Biochemist: The target is a DUF721 domain-containing protein from Flavobacteriales, and the site is a mostly helical surface where greasy side chains lie among charged ones. How does a nanobody cover the first kind without stranding the second away from water?

The target sequence is: MYRKKYEKRTSNQQSLSELIDFIFKQAGKEELMLEVKAEIAWRKLMGTFLEQWTDKMEVKKGVIYLKINSPAMRNEIIYAKSKIIENINEELDKDYIYDLKIY

The starting nanobody is: ELQLVESGGGLVQAGGSLTVSCAASGRTISNFTMGWSRQAPGKERELVAVINIFGITSYADTVKGRFTISRDNAKNTLYLQMNSLKPEDTAMYYCAAEDVNDPGVLYWGQGTQVTVSG

The predicted pose of the binder on its target:
Amino acid sequence: MYRKKYEKRTSNQQSLSELIDFIFKQAGKEELMLEVKAEIAWRKLMGTFLEQWTDKMEVKKGVIYLKINSPAMRNEIIYAKSKIIENINEELDKDYIYDLKIY
Amino acid sequence: ELQLVESGGGLVQAGGSLTVSCAASGRTISNFTMGWSRQAPGKERELVAVINIFGITSYADTVKGRFTISRDNAKNTLYLQMNSLKPEDTAMYYCAAEDVNDPGVLYWGQGTQVTVSG
Repeated sequence: MYRKKYEKRTSNQQSLSELIDFIFKQAGKEELMLEVKAEIAWRKLMGTFLEQWTDKMEVKKGVIYLKINSPAMRNEIIYAKSKIIENINEELDKDYIYDLKIY
Repeated sequence: ELQLVESGGGLVQAGGSLTVSCAASGRTISNFTMGWSRQAPGKERELVAVINIFGITSYADTVKGRFTISRDNAKNTLYLQMNSLKPEDTAMYYCAAEDVNDPGVLYWGQGTQVTVSG
């Protein structure tokens, strides 16, 4: 059994993290960073077992786009849509995702 | 130190029904994706059902429509309801868990035997 060591939080580390975020924002990369972070949050929260039933997943401009090859899974995602969005935004610590679309 | 203990296996007639359970201890399962796998003698282990933290489920084609996975986070327990059982469902059934905060790390139980006769 292997436990990941939690990062020690100090005021200096938090200030450095804020500076790094500022640098990305200054470089115009904030949207790309949020899209990547949302993709990561999606994959971990949905579970790796379910990835085999997802043909495509893409995050663009606050919307998650999904192609799901299981009709039953598609219906369950639609039912859980609000809860999924809420949990992803909690992981991001930002109200970034506002919709989820399945095609 | 999540520990998983399966129970409820046994002998059942073809066409019958059986529920197997997986009791979790050491940690709560609310942030775990849970699943059932099975292994028959001389065959590879097969993932048969999965349920994630949102209650979204998926099933192997071999059991779809006959098996139902469910979870009760308050009781820290995972279930597999097996209906219309066939002799080819005979296997050792294993509970599996994946912590959403530690993807790729799987916990397994010791298994419970299900035998379908007739």

Structural biologist: We can compare variants, each against the best design so far, which I call the parent. Every structure and change in binding here is computed, and none is measured. Numbering runs sequentially along each chain and follows no antibody scheme.

At the start, binder T33, L47, V50 and L106 surround target F49. In CDR2, binder F54 lies against target L45, M46, K83, I84 and N87. Binder N52 hydrogen-bonds to the backbone of target M46, binder T57 to target E76, and binder E98, in CDR3, to target T48.

Biochemist: What happens with F to I at position 54, in CDR2?

Structural biologist: Predicted binding is essentially unchanged, so the parent stays. Isoleucine keeps most of the ring's partners, losing target M46 but adding a backbone hydrogen bond to target K83. Nearby, binder N52 moves its hydrogen bond to the backbone of target L45, and binder I56 trades target E76 and I77 for I84. The gains and losses may simply cancel.

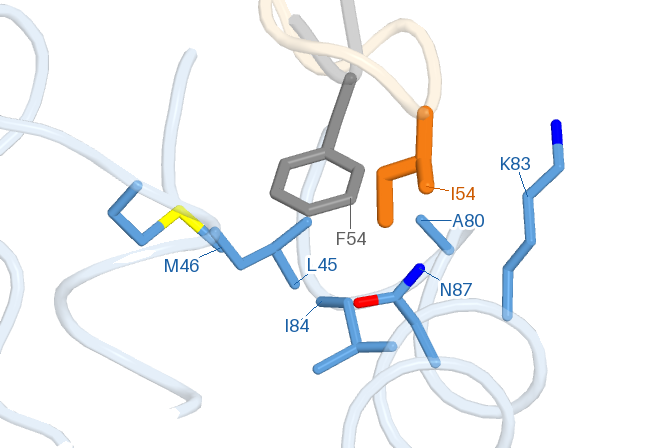
F to I at position 54, with the old side chain gray, the new one orange, and target residues including L45, M46, K83 and I84 blue. Here and below, any dashes link polar atoms that lie close in one sampled model; the text counts only contacts that most of the models share.

Biochemist: And F to L at position 54, with Y to V at position 59 and E to Y at position 98?

Structural biologist: That variant is far less likely to bind, by the model, and has no reliable placement on the target. In the parent, binder Y59 only grazes target W53, while binder E98 bonds to the side chain and backbone of target T48. Losing that carboxylate is a plausible cause, but the CDR2 substitutions could contribute too.

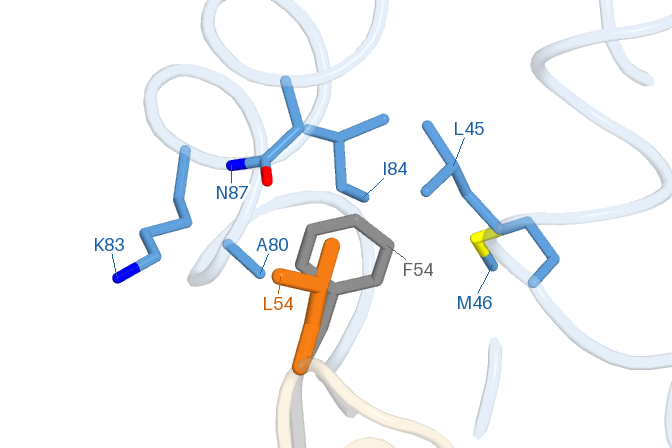
F to L at position 54, laid onto the parent's pose beside target L45, M46, K83 and I84.

Biochemist: What about S to A at position 58 in CDR2, plus V to Q at position 100 in CDR3?

Structural biologist: Predicted binding is greatly improved, and this becomes the parent. Binder A58 gives up serine's hydrogen bond to target W53 but still rests against the ring. Binder Q100 lies against target K44, where valine touches target L45. Binder I53 now reaches that leucine, and binder E98 gains target G47. Perhaps a methyl suits the tryptophan better than a hydroxyl that must shed water, but neither substitution can be credited alone.

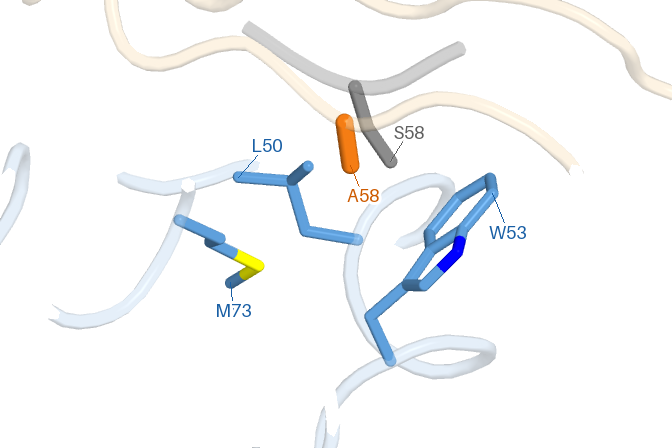
S to A at position 58, with target L50, W53 and M73.

Biochemist: Within CDR3, how do E to R at position 98 and G to D at position 104 fare?

Structural biologist: They are expected to hurt badly, and no dependable pose emerges. Arginine cannot accept hydrogen bonds from target T48 as glutamate can. Binder G104 only brushes that threonine, but aspartate there adds charge and restricts the backbone, so either change might unsettle the loop.

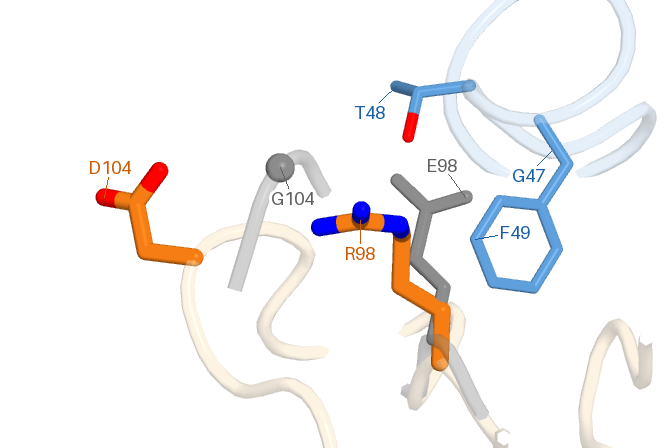
E to R at position 98 and G to D at position 104, near target G47, T48 and F49.

Biochemist: What does V to I at position 50, in CDR2, do?

Structural biologist: It is predicted to destabilize the complex. Both side chains touch target F49, L50 and W53, but binder I56 loses its contact with target L50. The longer branch may nudge its neighbor aside, though the contacts give only a thin explanation.

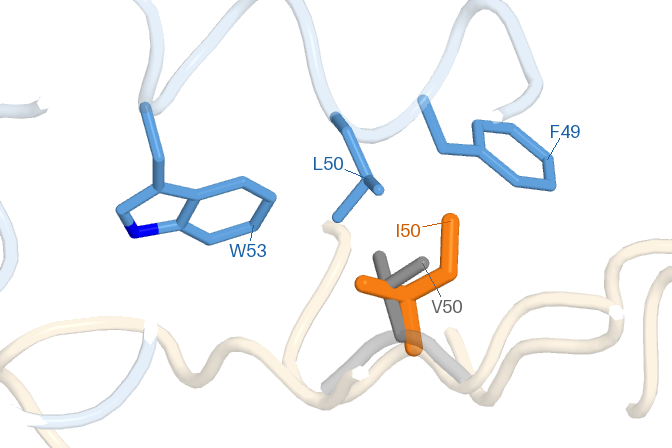
V to I at position 50, against target F49, L50 and W53.

Biochemist: Take Y to E at position 59 in CDR2, with N to E at position 101 in CDR3.

Structural biologist: Predicted binding is sharply reduced, and the contacts don't show why. Binder position 59 keeps its backbone hydrogen bond to target W53, and position 101 exchanges a hydrogen bond with target K44 for a salt bridge. The tyrosine might support the binder's own structure. In any case, a new ion pair doesn't guarantee a better design.

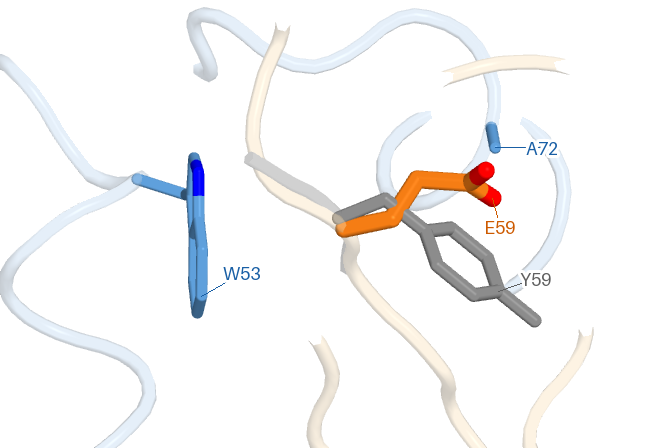
Y to E at position 59, with the parent laid onto the variant's pose near target W53 and A72.

Biochemist: And Q to E at position 100 by itself?

Structural biologist: It is expected neither to help nor to hurt, so glutamine stays. Binder Q100 lies along target K44, whereas glutamate hardly meets it and forms no salt bridge despite the opposite charge. Binder E98 gains a hydrogen bond to the backbone of target F49, which may compensate.

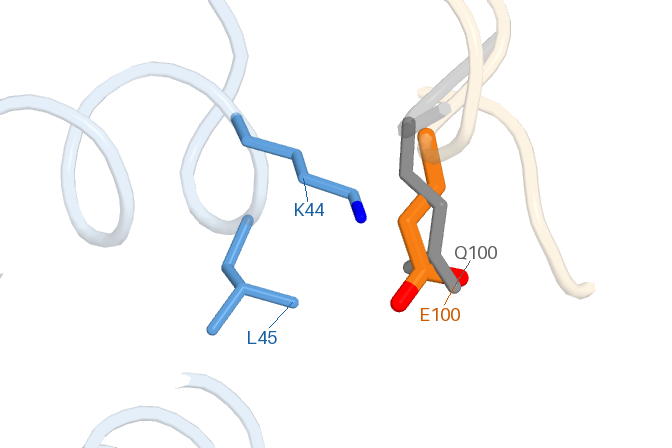
Q to E at position 100, with the parent laid onto the variant's pose beside target K44 and L45.

Biochemist: Suppose CDR3 takes E to Q at position 98, Q to V at position 100 and L to E at position 106.

Structural biologist: That is expected to reduce affinity, and the nanobody sits differently. These positions leave target G47, T48, K44 and F49. Instead, binder Q98 meets target L16, S17 and I20, binder V100 touches target I40, and binder E106 bonds to the backbone of target L16. My inference is that a charge beside target F49, together with altered bonding to T48, suits the original site poorly.

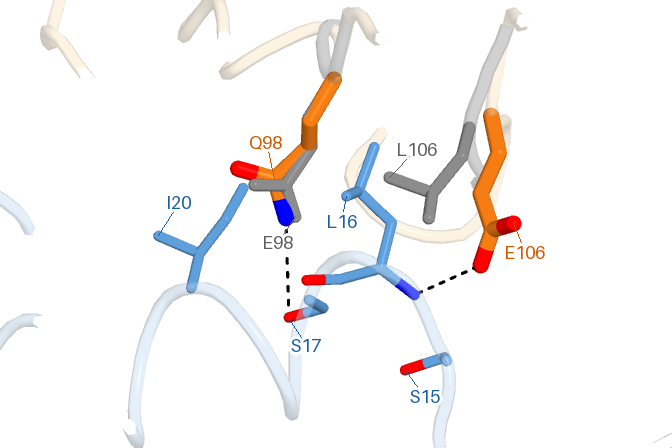
E to Q at position 98 and L to E at position 106, with the parent laid onto the variant's pose near target L16, S17 and I20.

Biochemist: How about T to Y at position 33 in CDR1, with F to V at position 54 and I to T at position 56?

Structural biologist: By the model, this variant is much less likely to bind, and its position is uncertain. In the parent, binder T33 fits against target G47 and F49, where tyrosine may be too large. Binder F54 and I56 together cover target L45, M46, L50, I77 and I84, and smaller or more polar replacements would probably cover that greasy surface less well.

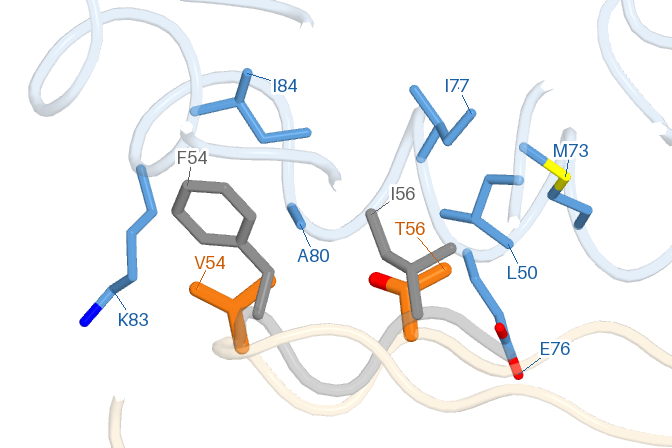
I to T at position 56 and F to V at position 54, laid onto the parent's pose near target L50, E76, I77 and I84.

Biochemist: What follows from N to W at position 52, E to I at position 98 and L to Y at position 106?

Structural biologist: Together they are predicted to destabilize the complex severely, leaving no trustworthy arrangement to inspect. Tryptophan is unlikely to reproduce the bond from binder N52 to the backbone of target M46, and isoleucine's side chain cannot hydrogen-bond to target T48. Tyrosine also adds bulk beside target F49. Any of these could be responsible.

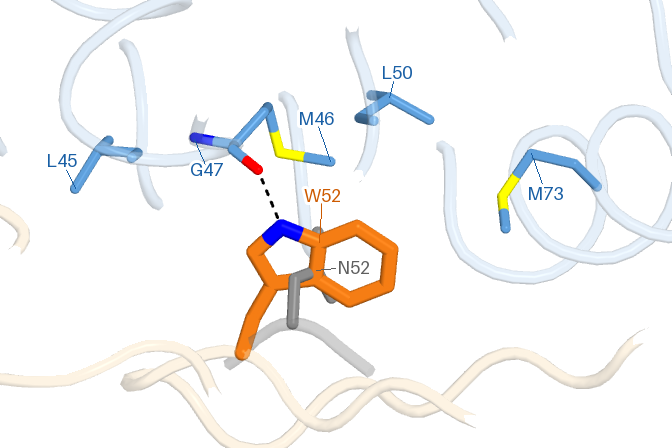
N to W at position 52, with target L45, M46, G47 and L50.

Biochemist: And E to R at position 98 paired with L to D at position 106?

Structural biologist: Predicted binding falls steeply, again without a credible pose. The pair removes the carboxylate that holds target T48 and replaces a hydrophobic partner of target F49 with a charge. Every variant lacking binder E98 fares worse, which suggests it matters, although it never changes alone.

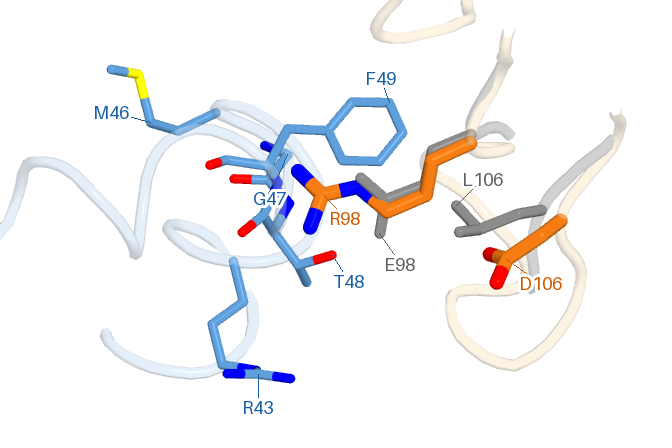
E to R at position 98 and L to D at position 106, laid onto the parent's pose near target G47, T48 and F49.

Biochemist: Consider T to I at position 33, T to A at position 57 and Q to V at position 100.

Structural biologist: That combination is expected to hurt a great deal. Binder I33 keeps target F49 but loses G47, and binder A57, in CDR2, loses the hydrogen bonding to target E76. Binder V100 still touches target K44. Binder V50, N52 and I56 also shed some packing, so CDR2 seems to loosen broadly.

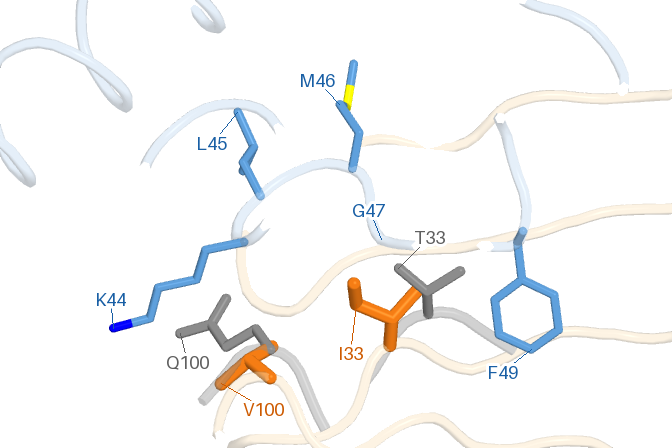
T to I at position 33 and Q to V at position 100, with target K44, L45, G47 and F49.

Biochemist: What about L to V at position 106 alone?

Structural biologist: It is expected to enhance affinity, and this variant becomes the parent. Both leucine and valine lie against target F49, so the contacts don't explain the gain. The shorter, beta-branched side chain may fit the ring more easily or steady this end of CDR3.

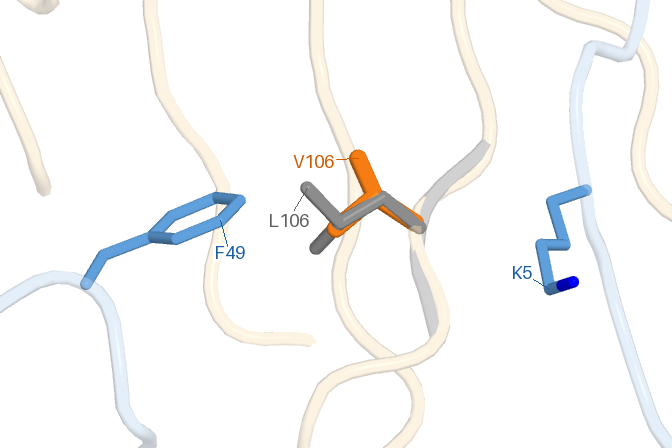
L to V at position 106, with the previous parent laid onto the variant's pose near target K5 and F49.

Biochemist: And M to L at position 34, in CDR1?

Structural biologist: Predicted binding stays about level, and the parent is kept. Either residue only skims target F49, consistent with a side chain that mainly faces the nanobody's core. Binder E98 loses its contact with target G47 at no apparent cost.

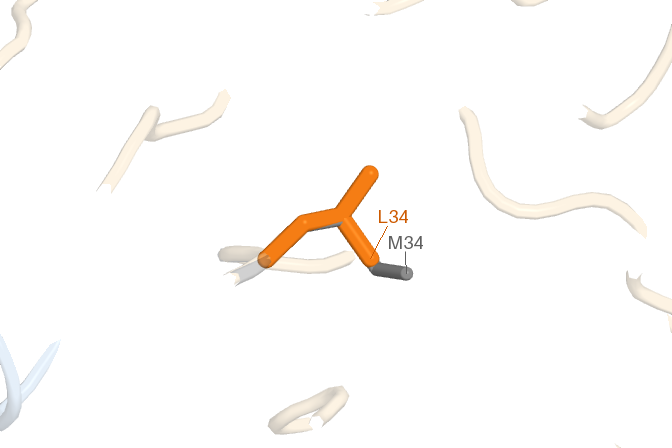
M to L at position 34, with no target residue close enough to be drawn.

Biochemist: How does V to F at position 50 compare?

Structural biologist: It is about as likely to bind as the parent, by the model, so valine stays. The ring keeps target F49, L50 and W53 and also reaches M73, as does binder I56. In exchange, binder N52 and I56 lose target L50, and I56 loses target M46. New packing seems to offset old. Since isoleucine is expected to hurt here, size alone can't be the rule.

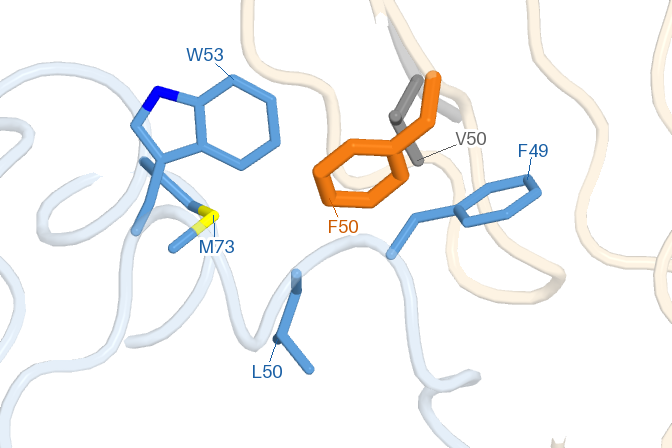
V to F at position 50, among target F49, L50, W53 and M73.

Biochemist: What about M to L at position 34, Q to V at position 100 and N to D at position 101 together?

Structural biologist: They are predicted to stabilize the complex, and all are carried forward. Binder L34 remains marginal to target F49. Binder V100 touches target L45 as well as K44, and binder D101 turns a hydrogen bond with that lysine into a salt bridge. Meanwhile binder I53 loses target L45, and binder E98 loses target G47. Because the position 34 substitution is neutral alone, the CDR3 pair is the likelier source, but their shares can't be separated.

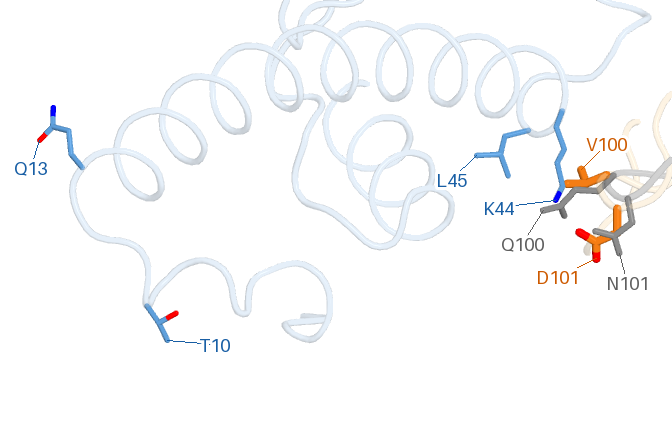
Q to V at position 100 and N to D at position 101, with target T10, Q13, K44 and L45.

Biochemist: Which design comes out best overall?

Structural biologist: That one, with predicted binding far better than the start and a confidently modelled interface. It differs from the start by M to L at position 34, S to A at position 58, N to D at position 101 and L to V at position 106. Position 100 is back to valine.

Its sequence is: ELQLVESGGGLVQAGGSLTVSCAASGRTISNFTLGWSRQAPGKERELVAVINIFGITAYADTVKGRFTISRDNAKNTLYLQMNSLKPEDTAMYYCAAEDVDDPGVVYWGQGTQVTVSG

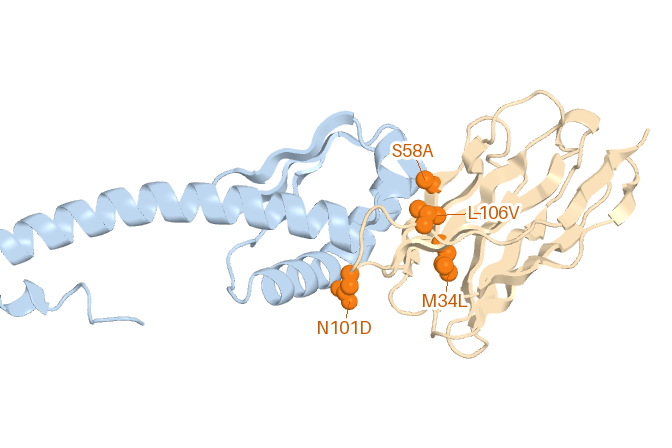
The whole final complex, with the target pale blue, the binder pale orange and side chains that differ from the start as orange spheres.

Biochemist: So what does this target want from a binder?

Structural biologist: The predictions favor hydrophobic cover for target F49, L50 and W53, supplied by binder T33, L47, V50, A58 and V106. Valine over leucine at position 106 is the only gain traced to a single substitution. Position 50 accepts valine or phenylalanine better than isoleucine. Binder positions 54 and 56 extend the nonpolar cover toward target I77 and I84, with phenylalanine or isoleucine serving at 54.

Around that patch, they favor well-placed polar partners: binder N52 for the backbone of target M46, binder T57 for target E76, binder E98 for target T48, and binder D101, beside V100, for target K44.

They disfavor combinations that replace binder E98, put charge at 106, add bulk at 33 or 52, replace Y59, or trim I56 or T57. Those warnings come from grouped substitutions, so each is tentative for any single position, and whether any of these designs really binds is unknown.